Substitutions in an antibody Fv against a Rhodococcus STAS domain protein

The binder covered a patch of a STAS domain-containing protein from Rhodococcus, made up of a largely hydrophobic helical face, an arginine at one end of that helix, and neighbouring polar loops. The binding outcomes here are predictions, as are the structures, with no measured affinities behind them.

Target sequence: MESYTPSYAVLRLAGELDMGQRVELVHALDRLLLVGTDIHVDLSGVTFMSSGVANAVVDAAGRGNNRIRLFAPTRAVSMIFQALGASELIAGDATSTADALGA

Starting Fv: VH: QVQLKQSGPGLVQPSQSLSITCTVSGFSLTEYFVHWVRQSPGKGLEWLGVILINGNTLYNTPFTSRLSINKDNSKSQVFFKMNSLQSNDTAIYYCARSNVFKKDAEDYWGQGTLVTVSA VL: DILLTQSPVILSVSPGERVSFSCRASQSVSNMLHWYQQRTNGSPRLLIKYASTLMDGIPSRFSGSGSGTDFTLSINSVESEDIADYYCQQDYQVDATFGAGTKLELK

Co-folded model of the target and the binder:
Amino acid sequence: MESYTPSYAVLRLAGELDMGQRVELVHALDRLLLVGTDIHVDLSGVTFMSSGVANAVVDAAGRGNNRIRLFAPTRAVSMIFQALGASELIAGDATSTADALGA
Amino acid sequence: QVQLKQSGPGLVQPSQSLSITCTVSGFSLTEYFVHWVRQSPGKGLEWLGVILINGNTLYNTPFTSRLSINKDNSKSQVFFKMNSLQSNDTAIYYCARSNVFKKDAEDYWGQGTLVTVSA
Amino acid sequence: DILLTQSPVILSVSPGERVSFSCRASQSVSNMLHWYQQRTNGSPRLLIKYASTLMDGIPSRFSGSGSGTDFTLSINSVESEDIADYYCQQDYQVDATFGAGTKLELK
């Protein structure tokens, strides 16, 4: 699910993200990168993410010159990005991110 | 055979540090995460933290300032250290493995280490 | 933190009876709820992961159900070896939490 404001776009993800969802996710991120705004990815609904999908997000972030930021990861997703050495993509902590998006 | 063996029981003076070693066999610390959980009469089971395959850690918020988890992959050992212990830190401390990439919860646990903090 | 409330505190049943353990979360944890058994002097043993997935080596008399905030562990025919404490755990948030447990006793 995608939405945005004049200063940033929000991409809301949910469920289990495995290799079957990788292509669609990459296409969604690339479309949002073409808009030129910052992209906030809401991960609060994501219960699982394969390493292949997580790496694809890291790769898209590299293409976007750090315009992609990840918000409200679940524990499982937090551990995945931490284990890949990509925790810098995570904005603040899970509670802080939820407050920012919920406000 | 998957095993996590913990160093023995300890008596700790107030304000001192606790150190526990979890030695694993039957799996590699390059493939599995190791969690620490304690169990006390007052608080029940509490998740304390985890060390990931690359050595990064996540700690439960109340313990962030006094908990340190490290490992040595070649020795198959995980090192738990907690500082500034008080009497309410008396508990049984467990290590447990998981692999989030396989959607595994904490499937194998150590035998537990009873830690008593003198009053 | 997400509070997990287990009920009842104690279940007393006869062998062969069906029992159910309740775990209620203070907010949705999706399906990220796990069940553990702990026998006297033993370590926790993972029974059910992700609300309903039975772990290898766990007897088929155990089952789990629920999502969101209300979860149930069931034993369809209790055996004497099932005497233990049972805990639920959510790991939806980084700061995972456990319930206070339900003790299973035989009459």

Binder residues carry the prefix HC (heavy chain) or LC (light chain), while unprefixed residues belong to the target. Numbering runs sequentially along each chain.

At the start, the heavy-chain CDR loops covered Met79, Ile80, Gln82 and Ala83 on the helix. Both chains surrounded Arg75, which formed salt bridges with HC Glu106 and LC Asp91, and the light chain also reached the loop residues Ser44, Thr47 and Thr74. Each variant was built on and compared with the incumbent, the best design up to that point.

HC Leu52Tyr scored far below the starting design. The CDR-H2 leucine had rested against Met79, Gln82 and Ala83, and with tyrosine the complex could not be modelled reliably. A rigid aromatic ring may have been too large for the space against the helix.

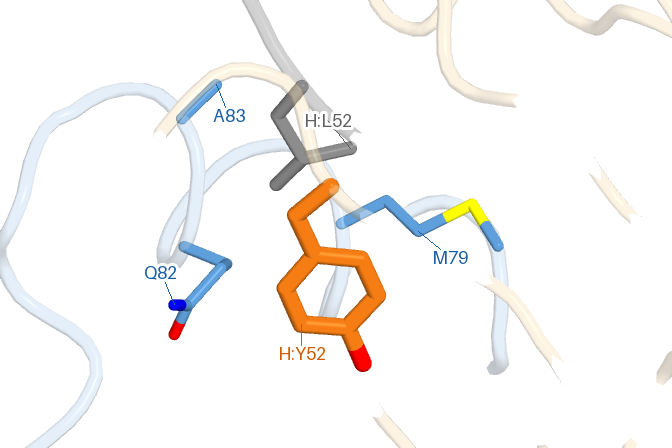
HC Leu52Tyr near Met79, Gln82 and Ala83, with the old side chain in gray, the new one in orange and target residues in blue. These views use one predicted model apiece and draw its polar contacts as dashes; the text follows the consensus of the predictions, so the two can differ.

HC Asn54Phe ranked worse. This CDR-H2 asparagine had hydrogen-bonded to the backbone of Gln82 and Ala83, whereas phenylalanine could only lie against Ala83. Farther away, HC Trp47 and LC Val94 lost interactions with Arg75. Exposed backbone groups favor a polar partner, which a phenyl ring cannot supply.

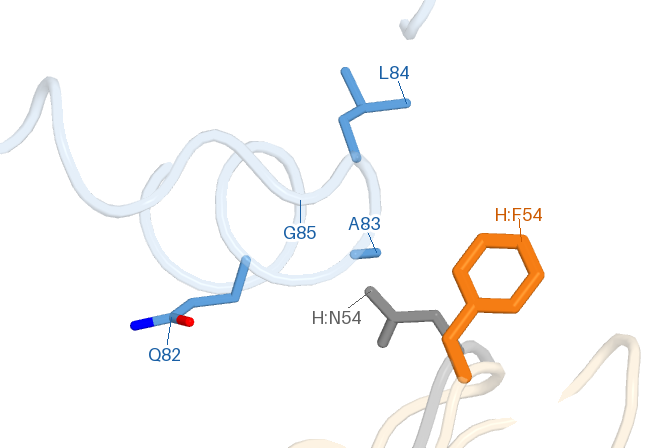
HC Asn54Phe with Gln82, Ala83, Leu84 and Gly85.

With HC Asn54Met, the modelled interaction got weaker. Methionine gave up the same hydrogen bonds and only grazed Ala83, although LC Met32 gained a contact with Thr74. Since a flexible hydrophobic side chain also fell short, the missing amide seemed a likelier cause than ring shape.

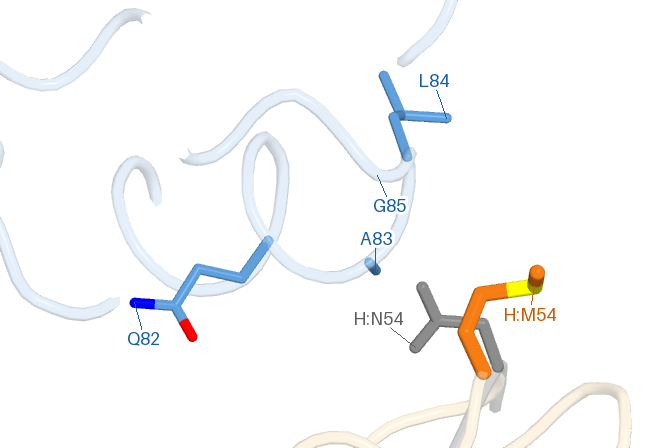
HC Asn54Met beside Gln82, Ala83, Leu84 and Gly85.

HC Ile53Val was predicted to be harmless, ranking about level with the incumbent. Either side chain just brushed Ala83, so removing a methyl group from this CDR-H2 position changed little. The starting design stayed in place.

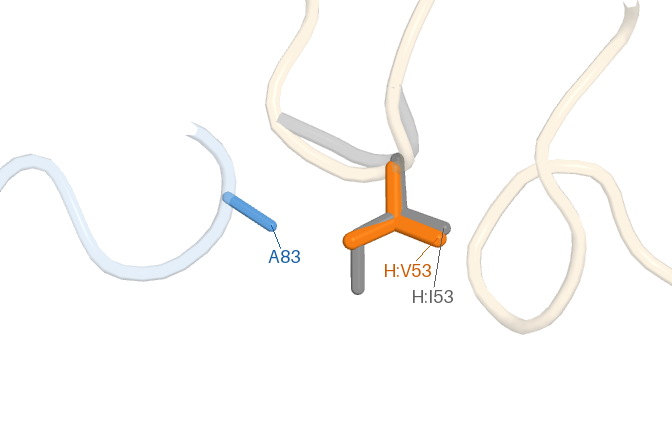
HC Ile53Val next to Ala83.

HC Phe101Tyr + LC Tyr92Phe was predicted to diminish binding. In CDR-H3, the new tyrosine kept phenylalanine's contacts with Ser51 and Ile80 but lost Ala83. In CDR-L3, the new phenylalanine still met Thr74 and kept the main-chain hydrogen bond with Arg75, but had no hydroxyl for the Ser44 backbone. Either loss could have contributed.

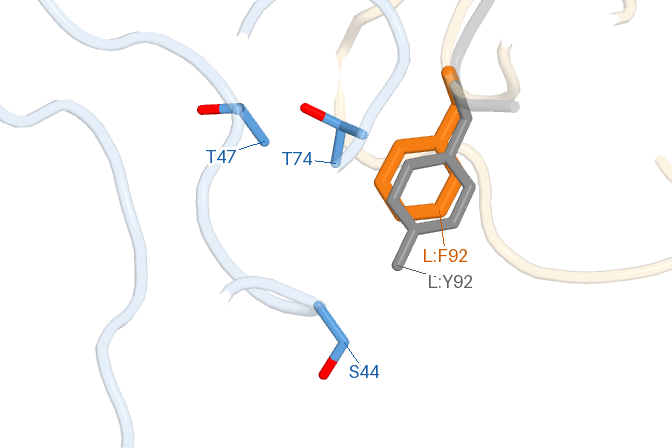
LC Tyr92Phe with Ser44, Thr47 and Thr74.

HC Asn56Pro + HC Glu106Lys + LC Ser30Gly ranked far worse and gave no dependable model of the complex. HC Asn56 had hydrogen-bonded to the Gln82 backbone and HC Glu106 had paired with Arg75, while LC Ser30 had only skimmed Thr47. A positive charge beside the arginine and a proline constraining CDR-H2 were both plausible causes.

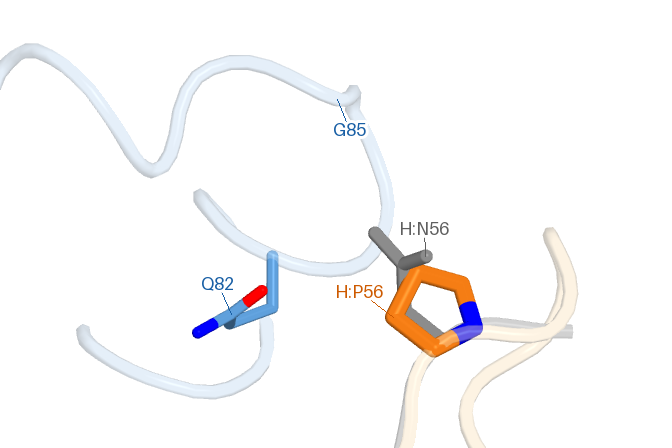
HC Asn56Pro near Gln82 and Gly85, with the variant overlaid on the earlier design's pose.

HC Ile53Val + LC Asn31Tyr scored above the incumbent and replaced it. The CDR-L1 asparagine had hardly reached Thr47, but the longer tyrosine lay against Glu16 and Thr47 and hydrogen-bonded to both. Its ring and hydroxyl suited these polar loops. Because HC Ile53Val alone had been neutral, the tyrosine probably supplied the gain. Both substitutions were carried forward.

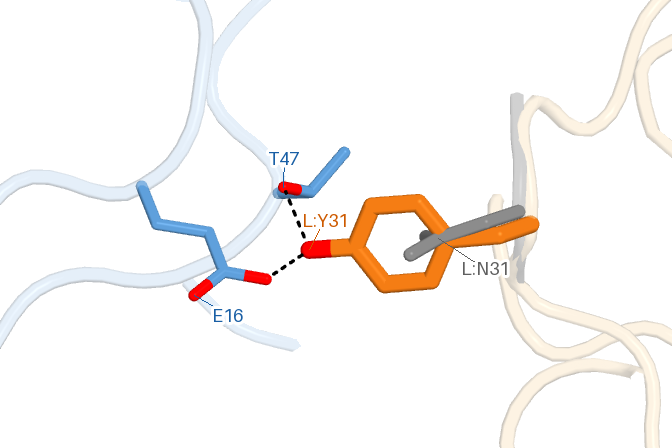
LC Asn31Tyr with Glu16 and Thr47.

HC Leu58Asp + HC Phe101Tyr was predicted to be very harmful, and its binding position was uncertain. In the incumbent, the CDR-H2 leucine had covered Met79 and Gln82, and the phenylalanine had met Ser51, Ile80, Ala83 and Leu84. Both substitutions brought polar groups to a mostly hydrophobic surface, where burying a carboxylate would be especially costly, but their effects could not be separated.

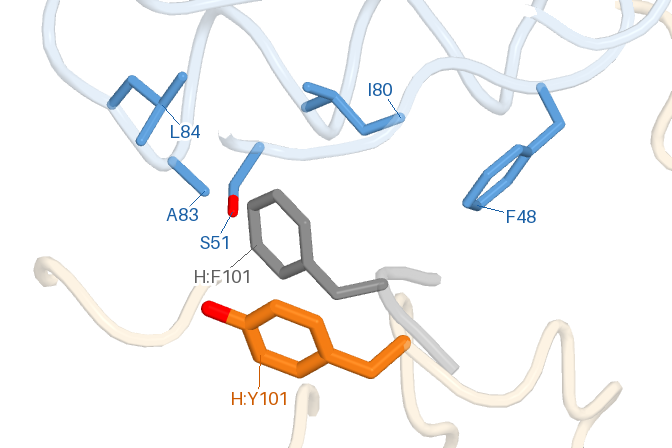
HC Phe101Tyr among Phe48, Ser51, Ile80, Ala83 and Leu84, with the variant overlaid on the earlier design's pose.

For HC Asn54Ser + LC Ser30Thr + LC Tyr31Leu, the modelled interaction got much weaker. Serine at HC 54 touched Ala83 but, though polar, did not reproduce the backbone hydrogen bonds, perhaps because it was too short. Leucine at LC 31 lost the hold on Glu16 and Thr47, and LC Ala96 left Arg75. LC 30 remained marginal. The loss of hydrogen bonds at separate ends of the interface offered a likely explanation.

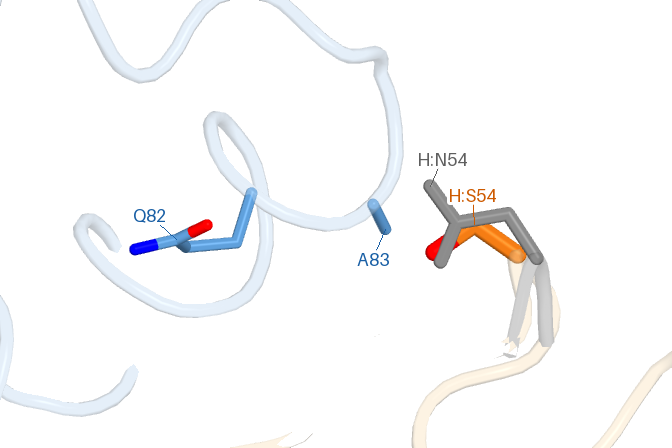
HC Asn54Ser near Gln82 and Ala83, with the old binder overlaid on the new pose.

LC Tyr92Asn scored below the incumbent. The main-chain hydrogen bond with Arg75 survived, as it needed no particular side chain. However, asparagine neither covered Thr74 nor reached the Ser44 backbone, suggesting that polarity was insufficient without tyrosine's length and ring.

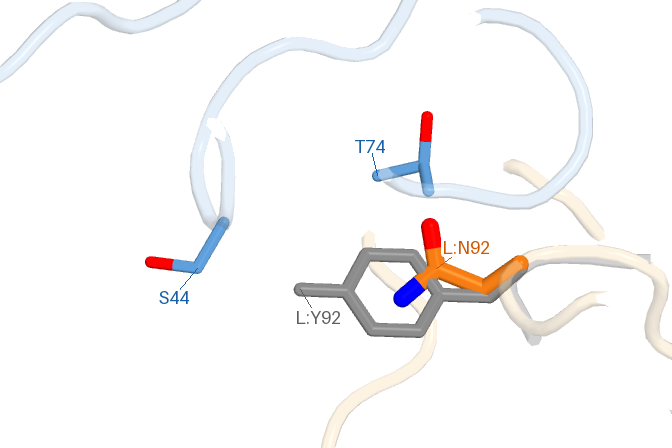
LC Tyr92Asn beside Ser44 and Thr74.

LC Asp91Glu + LC Val94His left the ranking essentially unchanged and was not kept. In CDR-L3, glutamate preserved the salt bridge to Arg75, and histidine retained the backbone hydrogen bond to it without valine's packing. Contacts also lapsed between HC Leu52 and Met79, HC Val100 and Ile80, and LC Ala96 and Arg75. The contacts did not explain why these losses cost so little.

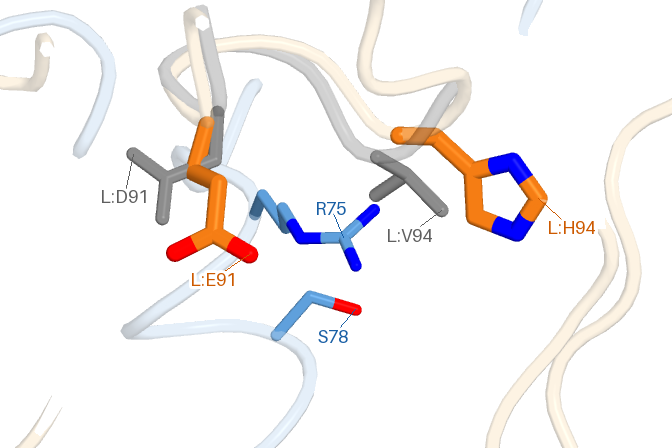
LC Asp91Glu + LC Val94His with Arg75 and Ser78.

LC Gln89Asp + LC Val94Tyr ranked worse. The glutamine had been at the fringe of Arg75, and aspartate made no lasting target contact. Tyrosine kept only the backbone hydrogen bond to Arg75, and the LC Asp91 salt bridge disappeared. An extra acid near the arginine thus produced no new ion pair, and the pair of substitutions may have disturbed the existing arrangement.

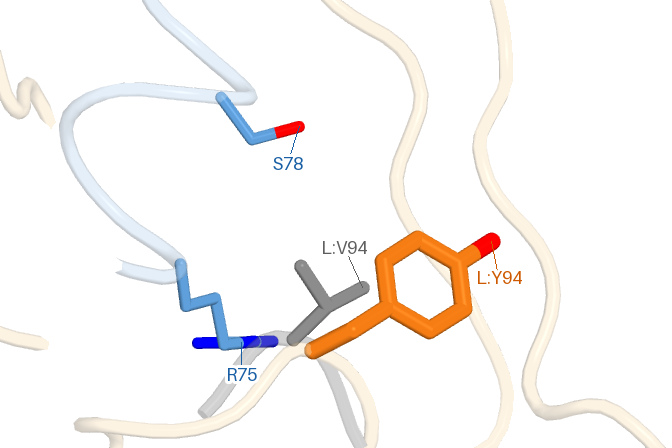
LC Val94Tyr near Arg75 and Ser78.

HC Asn56His + HC Val100Ala + HC Phe101Leu was predicted to diminish binding sharply, leaving no trustworthy bound structure. HC Val100 had covered Ala76, Met79 and Ile80, next to the patch under HC Phe101. Shrinking both CDR-H3 residues may have left the helix poorly covered, while histidine put the hydrogen bond to the Gln82 backbone at risk.

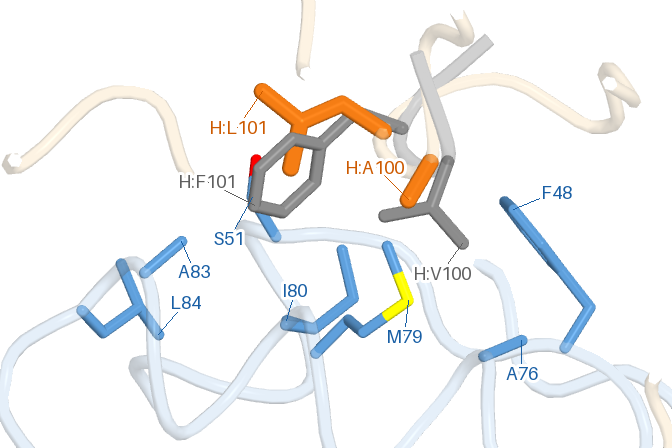
HC Phe101Leu + HC Val100Ala with Phe48, Ser51, Ala76, Met79, Ile80, Ala83 and Leu84.

LC Asp91Tyr was predicted to boost binding and became the incumbent. It gave up aspartate's salt bridge, but the ring lay against Arg75 and extended to Met79, while LC Val94 stopped packing against the arginine. Aromatic rings suit both arginine and methionine, and with HC Glu106 still supplying a countercharge, the added coverage was apparently worth more than another acid.

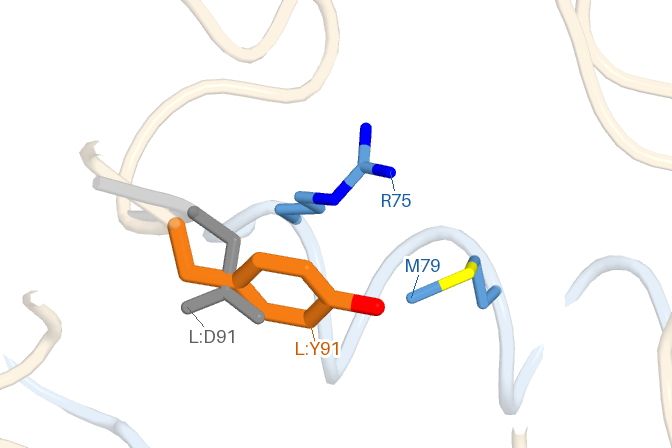
LC Asp91Tyr with Arg75 and Met79.

LC Tyr92Ser ranked far worse, and the Fv could not be placed with confidence. Serine offered a hydroxyl, but presumably lacked the reach to bring it to Ser44 and the surface to cover Thr74. This agreed with the asparagine result at the same position.

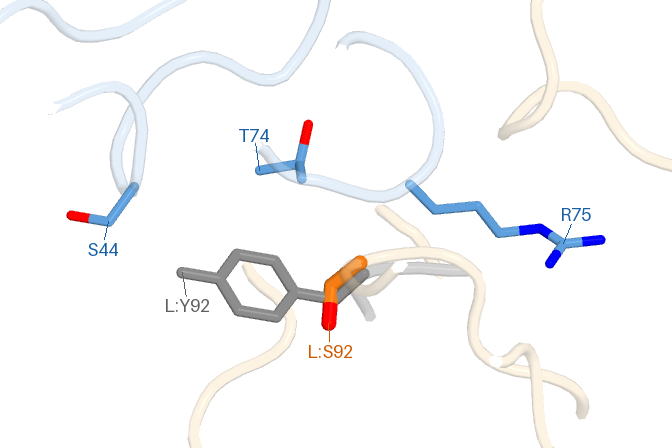
LC Tyr92Ser near Ser44, Thr74 and Arg75, with the variant overlaid on the earlier design's pose.

HC Phe33Tyr scored far below the incumbent. The CDR-H1 phenylalanine had contacted Met79 and Ala83, but tyrosine kept only Met79. HC Phe101 also lost Ala83, and LC Tyr91 lost Met79. The added hydroxyl probably crowded a snug hydrophobic site and shifted the neighbouring rings.

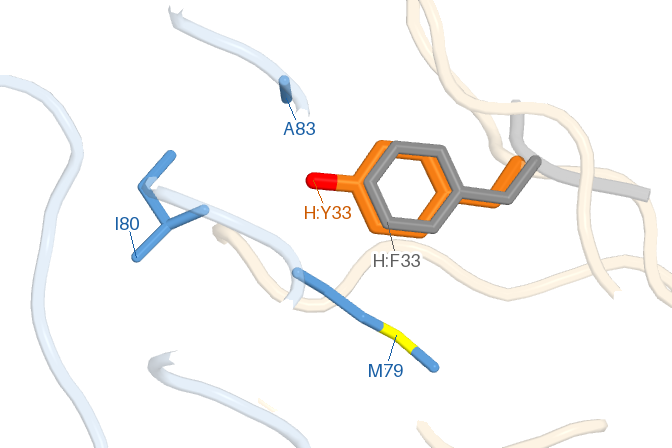
HC Phe33Tyr beside Met79, Ile80 and Ala83.

With HC Thr57Ile + HC Phe101Ile, the modelled interaction got much weaker and no reliable arrangement emerged. The CDR-H2 threonine had bonded to Gln82 through its backbone, which isoleucine could in principle also do. Losing the broad ring over Ser51, Ile80 and Ala83 was therefore a plausible cause, although it was not tested alone.

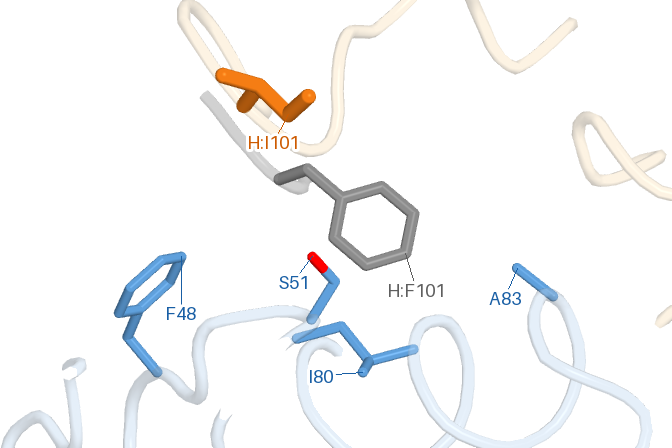
HC Phe101Ile among Phe48, Ser51, Ile80 and Ala83, with the variant overlaid on the earlier design's pose.

HC Leu52Val + HC Ala105Pro + LC Val29Ile was predicted to be helpful, and all three substitutions were kept. Valine stayed against Gln82 and Ala83 but released Met79, while HC Leu58 gained Ser78. HC 105 in CDR-H3 and LC 29 in CDR-L1 had no persistent target contact before or after. A closer CDR-H2 fit or better-supported loops might have helped, but the contacts did not single out a cause.

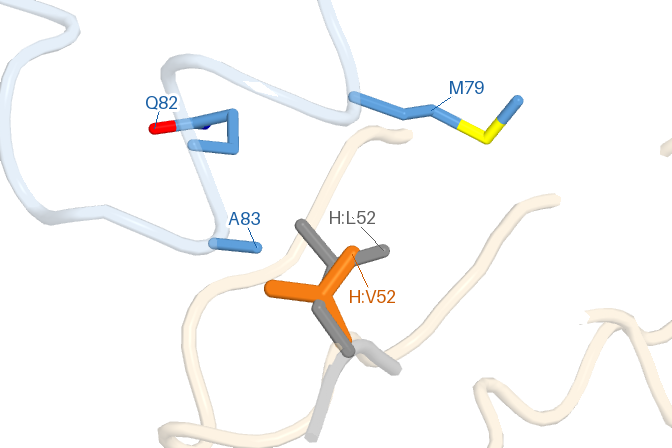
HC Leu52Val with Met79, Gln82 and Ala83.

That variant was the best overall, ranking far better than the start with a confidently modelled interface. It carried HC Leu52Val + HC Ile53Val + HC Ala105Pro + LC Val29Ile + LC Asn31Tyr + LC Asp91Tyr.

Final Fv: VH: QVQLKQSGPGLVQPSQSLSITCTVSGFSLTEYFVHWVRQSPGKGLEWLGVIVVNGNTLYNTPFTSRLSINKDNSKSQVFFKMNSLQSNDTAIYYCARSNVFKKDPEDYWGQGTLVTVSA VL: DILLTQSPVILSVSPGERVSFSCRASQSISYMLHWYQQRTNGSPRLLIKYASTLMDGIPSRFSGSGSGTDFTLSINSVESEDIADYYCQQYYQVDATFGAGTKLELK

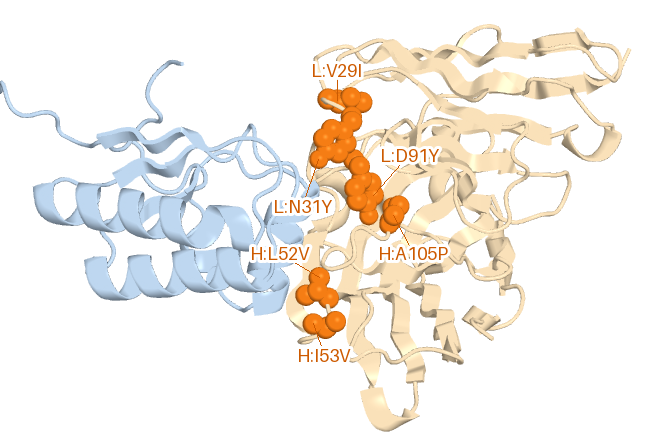
The whole final complex, with the target in pale blue, the binder in pale orange and side chains that differ from the start as orange spheres.

Taken together, the predictions favored close-fitting nonpolar side chains over Met79, Ile80 and Ala83: phenylalanine at HC 33 and HC 101, valine at HC 100, leucine at HC 58 and a compact aliphatic residue at HC 52. They favored asparagines at HC 54 and HC 56 for the backbone around Gln82 and Ala83. Arg75 was best served by an acid at HC 106 and an aromatic ring at LC 91, alongside HC His35 and HC Trp47. On the polar loops, tyrosines at LC 31 and LC 92 combined reach, packing and hydrogen bonding, while HC Lys103 paired with Glu16. Support for HC 56, 58, 100, 101 and 106 came only from combined substitutions, and HC 35, 47 and 103 were never varied.

The predictions argued against tyrosine at HC 33 or HC 52, hydrophobic replacements at HC 54 and short side chains at LC 92. Less directly, they disfavored polar or smaller residues in the hydrophobic cluster and a positive charge facing Arg75.